# Changing a minibinder against a DegV family protein

The binder covers a largely nonpolar surface of a DegV family protein from an Anaerolineae bacterium, made of strands flanked by helices and charged residues. The binder has three helices, and the first supplies most of the contacts.

Target sequence: MKAITKALDDLMPRTFVTAGLDTLEFLRRSGRMNVFLAGIGSLLQLKPILTIKQGLPGSEKVRTSKKANERLIKMLKDNLPIERFAMLHTNVAEKAEAFRIQVMDFLPKHKVFSMDITPVIGAHIGPGAVGYALVSERTIQ

Starting binder: DYYFASALSYYVLLKLTGDNKERVKAVLAAVKEEEERAKDDEDYREMFREIREEAERELKKLD

Here is the predicted structure of the unmutated complex.
């Protein structure tokens, strides 16, 4: 992956980003909903989770908001100890704060931020997403 | 979806390391390269432009 620069070589291998999307609305607006309707059959059971490990994209699907929440927490715990942390959200600050409180004992006392998603990036994620970005003290697995 | 992952990664790194002038400079340089690489894709070019402008603002605060 050519996205990693020499000046950031000490951070990128330790950087993990994830977000649970609230609905398939982003996919619907992008024109990809037709594929899901034809192949999947039930929109109520899909909770997409976006991941970016060391700058490399990935995704997962879970069936419920509860499972999505549990998955986000597990991935956070898998990357302890955390050096830097930021909550990510698209227009759902209350949900983001609830998650932060749920995991606050694992977060560093300093260098914890709230992150505003830019308008253009936010258009690709869609409203109702909650996630986080972290720099671990260890390389992301 | 390389451009999206790249854009979000640099934006996150900018916010997580914005207290370090050398790291902000590194993000700025990387984003400038991505902005040029994406010149034929207006959505991604604009996405990188937003990040570049934010990095420039952060760098000015550190002066």
């Amino acid at each position: 992956m050519k996205a990693i620069t020499k000046a950031l070589d000490d951070l990128m291998p330790r950087t993990f980003v994830t977000a649970g999307l609230d609905t398939l609305e982003f996919l619907r607006r992008s024109g990809r909903m037709n594929v899901f309707l034809a192949g999947i059959g039930s929109l109520l059971q899909l909770k997409p989770i976006l991941t970016i490990k060391q700058g490399l994209p990935g995704s997962e699907k879970v069936r419920t908001s509860k499972k999505a929440n549990e998955r986000l927490i597990k991935m956070l715990k898998d990357n302890l100890p955390i050096e830097r942390f930021a909550m990510l959200h698209t227009n759902v600050a209350e949900k983001a704060e609830a998650f932060r409180i749920q995991v606050m004992d694992f977060l560093p006392k300093h260098k914890v931020f709230s992150m505003d998603i830019t308008p253009v990036i936010g258009a690709h994620i869609g409203p109702g997403a909650v996630g986080y970005a972290l720099v671990s003290e260890r390389t992301i697995q | 979806d390389y451009y999206f992952a790249s854009a979000l990664s640099y934006y996150v790194l900018l916010k997580l390391t914005g207290d370090n002038k050398e790291r902000v400079k590194a993000v700025l340089a990387a984003v400038k390269e991505e902005e040029e690489r994406a010149k034929d894709d207006e959505d991604y070019r604009e996405m990188f432009r937003e990040i570049r402008e934010e990095a420039e603002r952060e760098l000015k605060k550190l002066d």

All structures and outcomes here are computed, so every statement about binding is a prediction rather than a measurement. Each candidate is compared with the parent sequence, the best design so far. Changes always refer to the binder.

## L to Y at position 13 and E to M at position 46

What do these changes in the first and third helices do? Together they score level with the parent sequence, which stays. Y13 meets target L11, M12 and T15 as leucine does, and M46 lies against target V120 as glutamate does. Neither finds a new partner.

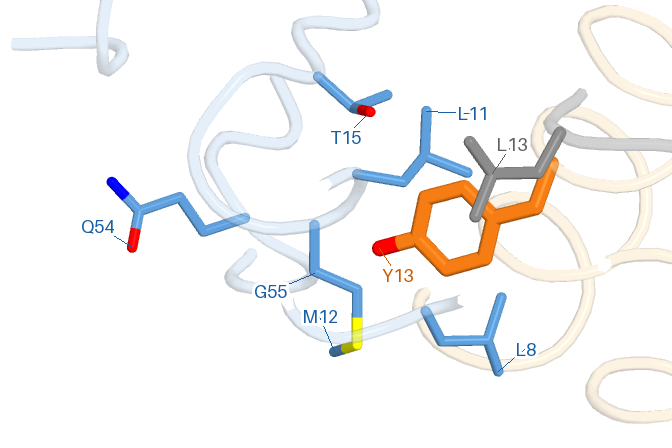
L to Y at position 13 near target L11, M12 and T15, with the old side chain gray, the new one orange and target residues blue. These views use one predicted model apiece and draw its polar contacts as dashes; a bond that most other predictions lack is treated as absent in the text.

## Y to W at position 11

How does a larger ring fare in the first helix? It is predicted to be tolerated, without gain, and is not kept. Tryptophan adds contacts with target L88 and I117 but loses tyrosine's hydrogen bond to the backbone of target D116. These effects may cancel.

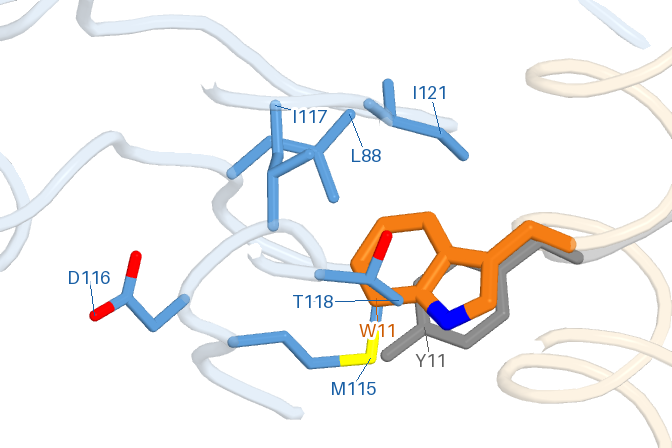
Y to W at position 11, with target L88, M115, D116 and I117.

## L to M at position 16

What about a longer, unbranched side chain late in the first helix? The calculation favors it, and it joins the parent sequence. Methionine keeps the backbone hydrogen bond to target R84 and contacts with target F85, A86 and A133, while trading target L134 for F113. Its flexibility may let it fit these strands more closely.

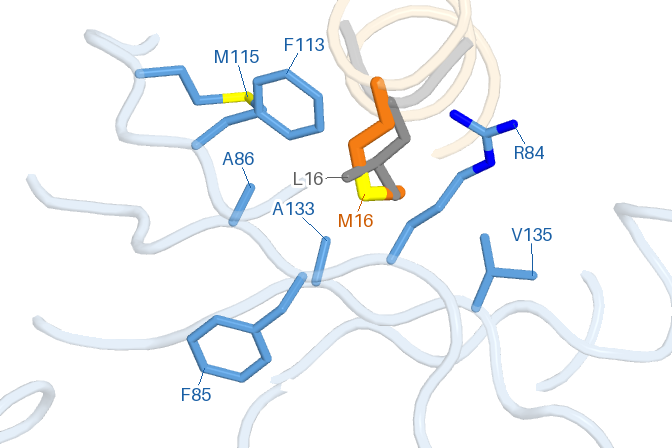
L to M at position 16, with target R84, A86, F113 and A133.

## F to M at position 4

Does it matter whether this early helix position is aromatic? The candidate scores about the same, so phenylalanine stays. The ring touches target L50, I121, H124 and I125, while methionine retains only H124 and I125. The contacts do not explain why that loss costs so little.

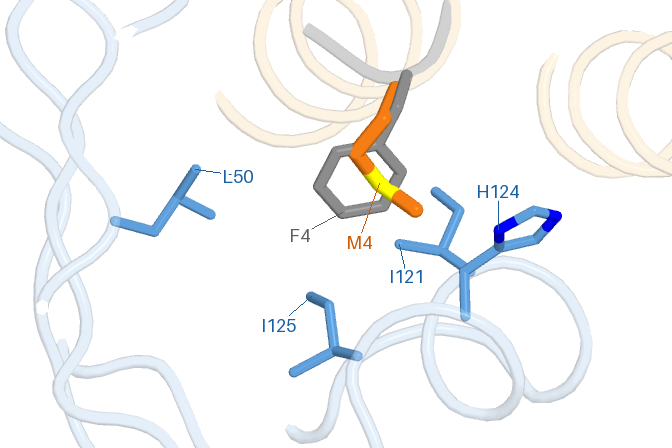
F to M at position 4, with target L50, I121, H124 and I125.

## K to S at position 15

What happens with a short, uncharged side chain here? Predicted binding is essentially unchanged, and lysine remains. Both residues touch target M115, suggesting that this contact needs neither length nor charge.

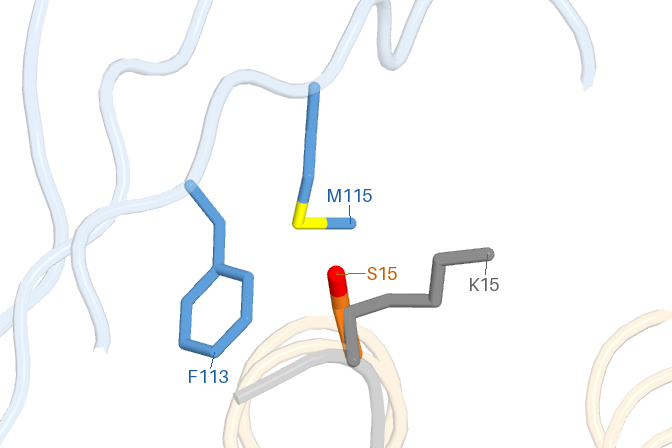
K to S at position 15, with target F113 and M115.

## E to P at position 33

How does proline fare in the second helix? The calculation is indifferent, and the change is not adopted. Proline can disrupt helices, but neither residue holds a lasting contact with the target here.

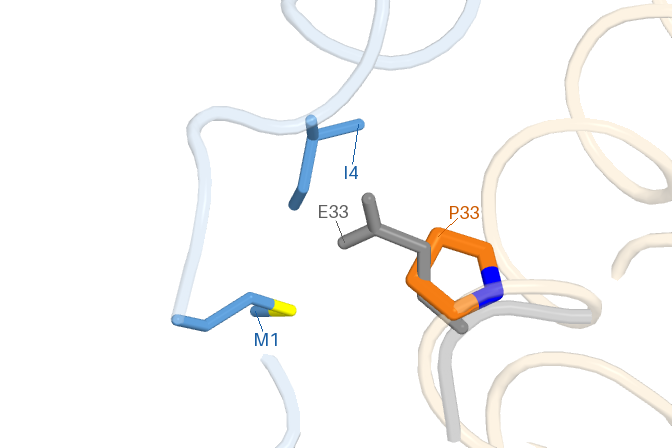
E to P at position 33, with target M1 and I4.

## R to Y at position 23

What follows when a ring replaces a charge in the second helix? This candidate is predicted to bind better and becomes the parent sequence. Arginine forms a salt bridge with target D10 but also sits near the positive target R84. Tyrosine gives up the bridge and rests against target A7 and L11. Less repulsion and more nonpolar contact plausibly outweigh the loss.

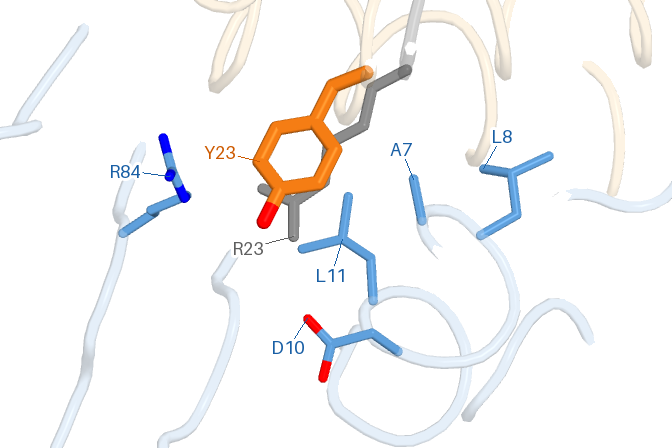
R to Y at position 23, with target A7, D10, L11 and R84.

## M to A at position 16

What does a lone methyl group do at this position? It scores far below the parent sequence, so methionine stays. The backbone hydrogen bond to target R84 survives, but the contacts with target F85, A86, F113, A133, L134 and V135 disappear. Filling this pocket appears to be a major part of the interface.

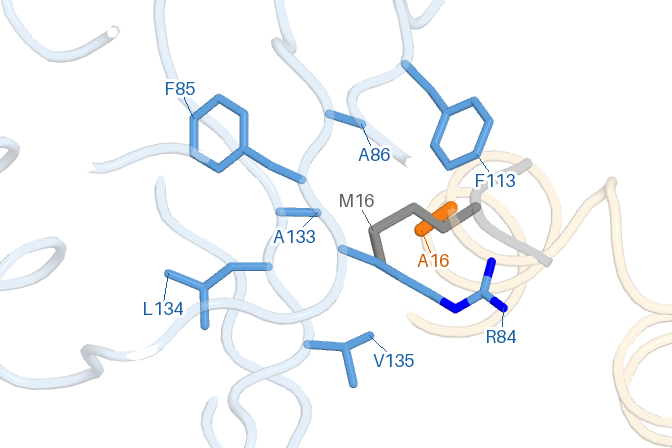
M to A at position 16, with target R84, A86, F113 and A133.

## A to M at position 5 and S to T at position 6

How do two larger neighbors fare in the first helix? The pair is strongly disfavored by the calculation and is dropped. M5 adds target V35, F36 and L50 to alanine's partners, I52 and P57, while T6 loses serine's faint contact with target G55. Binder S9 and Y10 both part from target M12. Extra bulk may unseat the helix, though neither change is tested alone.

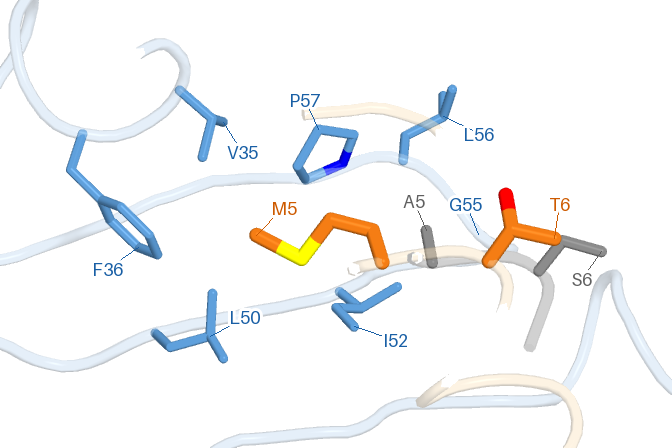
A to M at position 5 and S to T at position 6, with target F36, I52, G55 and P57.

## F to L at position 4

What does a branched side chain do in place of the ring? It is predicted to be tolerated, with no advantage, and is not kept. Leucine retains target H124 but loses I121 and I125. As with methionine, the ring seems dispensable.

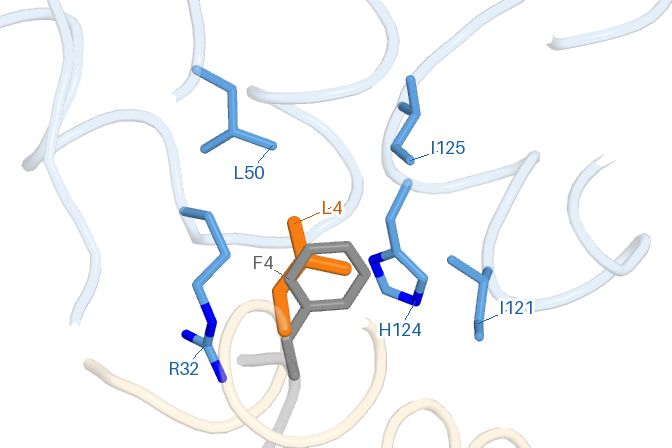
F to L at position 4, with target I121, H124 and I125.

## E to K at position 22 and Y to L at position 44

What comes of these changes in the second and third helices? The result is a tie, leaving the parent sequence in place. Position 22 only grazes target A7 with either charge. L44 brushes target R32, whereas tyrosine has no consistent partner, so both positions look peripheral in this candidate.

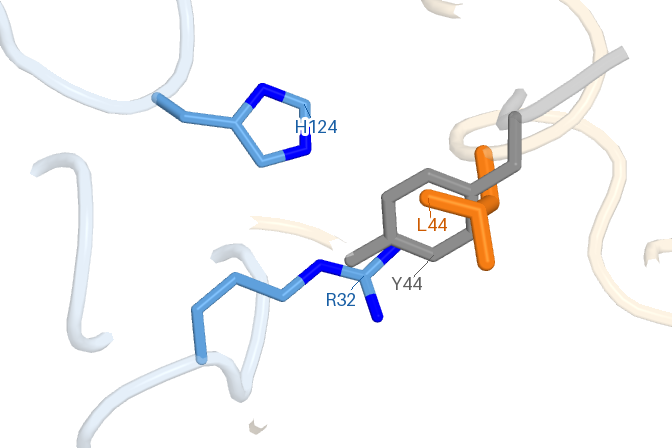
Y to L at position 44, with target R32 and H124.

## A to K at position 5 and L to N at position 13

How do two polar residues fare on the first helix? The pair is predicted to be severely damaging and is discarded. The candidate has no reliably modeled placement on the target. In the parent sequence, A5 faces target I52 and P57, and L13 faces target L11, M12 and T15. Burying polar groups there is probably costly, but their separate effects are unknown.

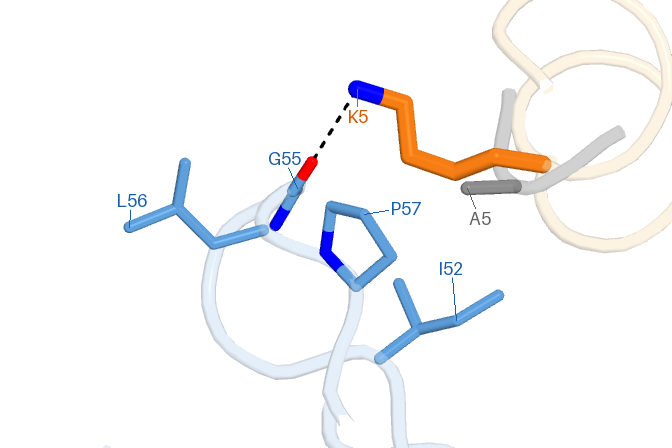
A to K at position 5, with target I52, G55, L56 and P57.

## K to R at position 15

Does the kind of positive side chain matter? Arginine scores on a par with lysine and is not carried forward. It touches target M115, as lysine and serine do, which suggests a permissive position.

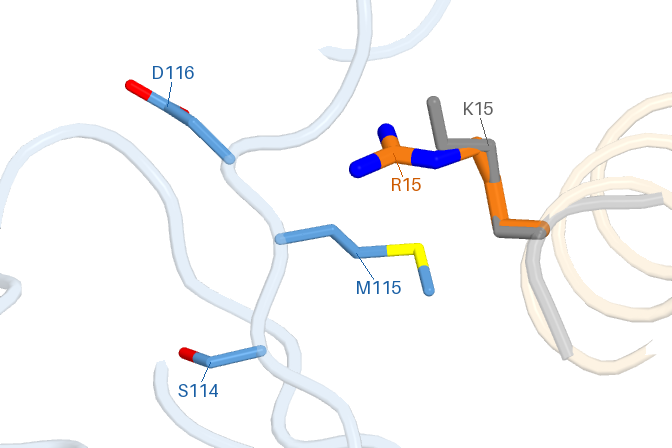
K to R at position 15, with target S114, M115 and D116.

## D to Y at position 1

What does a ring do at the start of the chain? The candidate is predicted to bind worse, so aspartate stays. Aspartate only skims target P57, and tyrosine settles on no partner. These sparse contacts do not account for the decline.

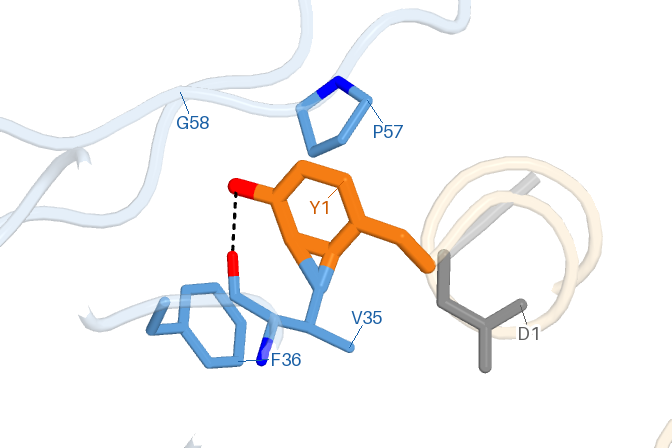
D to Y at position 1, with target V35, F36 and P57.

## A to K at position 7 and A to E at position 29

What happens when the first and second helices each gain a charge? The candidate scores far below the parent sequence and is set aside. K7 loses alanine's light touch on target I121, and position 29 has no regular partner before or after. The binder shifts on the target, and its Y11 loses both target M115 and the hydrogen bond to target D116. The effect may be indirect and cannot be assigned to either change.

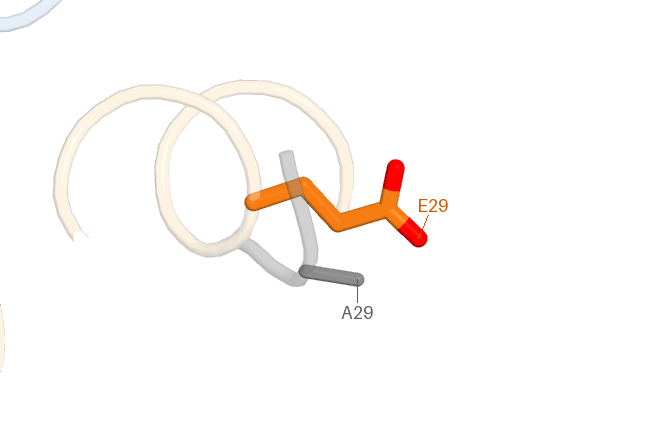
A to E at position 29, with the old binder overlaid on the new placement and no target residue near enough to draw.

## F to M at position 4 and L to I at position 8

How do these changes, one helical turn apart, fare together? They are predicted to be advantageous, and both are kept. M4 holds on to target H124 while exchanging I121 and I125 for M33 and F36. I8 keeps target I52 and trades V17 for I121. Elsewhere, binder D19 gains a salt bridge with target K111, while binder Y11 loses its hydrogen bond to target D116.

Isoleucine may cover the spot that phenylalanine vacates. Methionine alone makes no difference in an earlier parent sequence, but isoleucine is never tested alone, so the gain belongs to the pair.

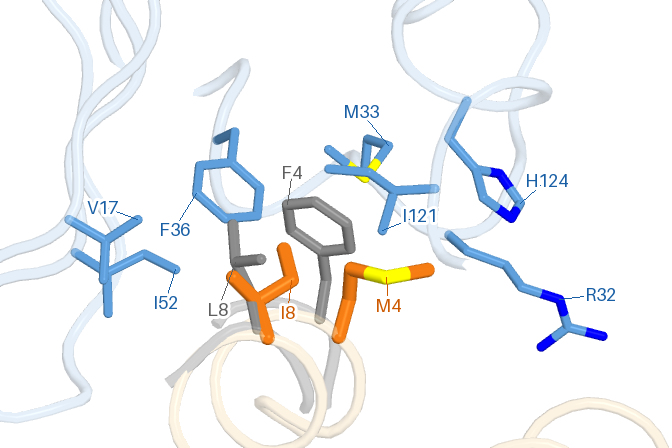
F to M at position 4 and L to I at position 8, with target M33, F36, I52, I121 and H124.

## What this target wants from a binder

The best design carries M4, I8, M16 and Y23. It scores far above the starting binder, and its interface is modeled with confidence.

Final binder: DYYMASAISYYVLLKMTGDNKEYVKAVLAAVKEEEERAKDDEDYREMFREIREEAERELKKLD

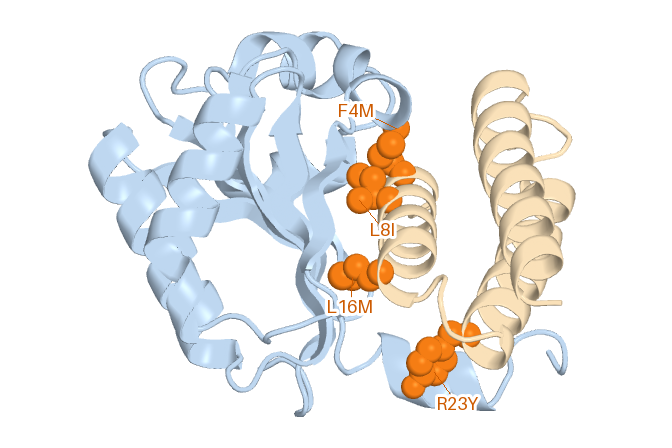
The whole final complex, with the target pale blue, the binder pale orange and side chains that differ from the start as orange spheres.

The predictions favor a first helix with a well-fitted nonpolar face. Binder position 16 needs enough side chain to fill the pocket around target A86, F113 and A133, with methionine ahead of leucine and alanine far behind. Methionine at position 4 and isoleucine at position 8 are favored together, spanning target F36, I52, I121 and H124. In the second helix, position 23 prefers tyrosine to arginine beside target A7 and L11.

Position 11 accepts either aromatic residue tried, and position 15 is permissive. On the evidence of paired changes, it is safest to keep position 5 small and position 13 hydrophobic, and to avoid adding charges at positions 7 and 29 together. Tyrosine at position 1 is also disfavored. Throughout, reaching more target residues does not by itself improve predicted binding.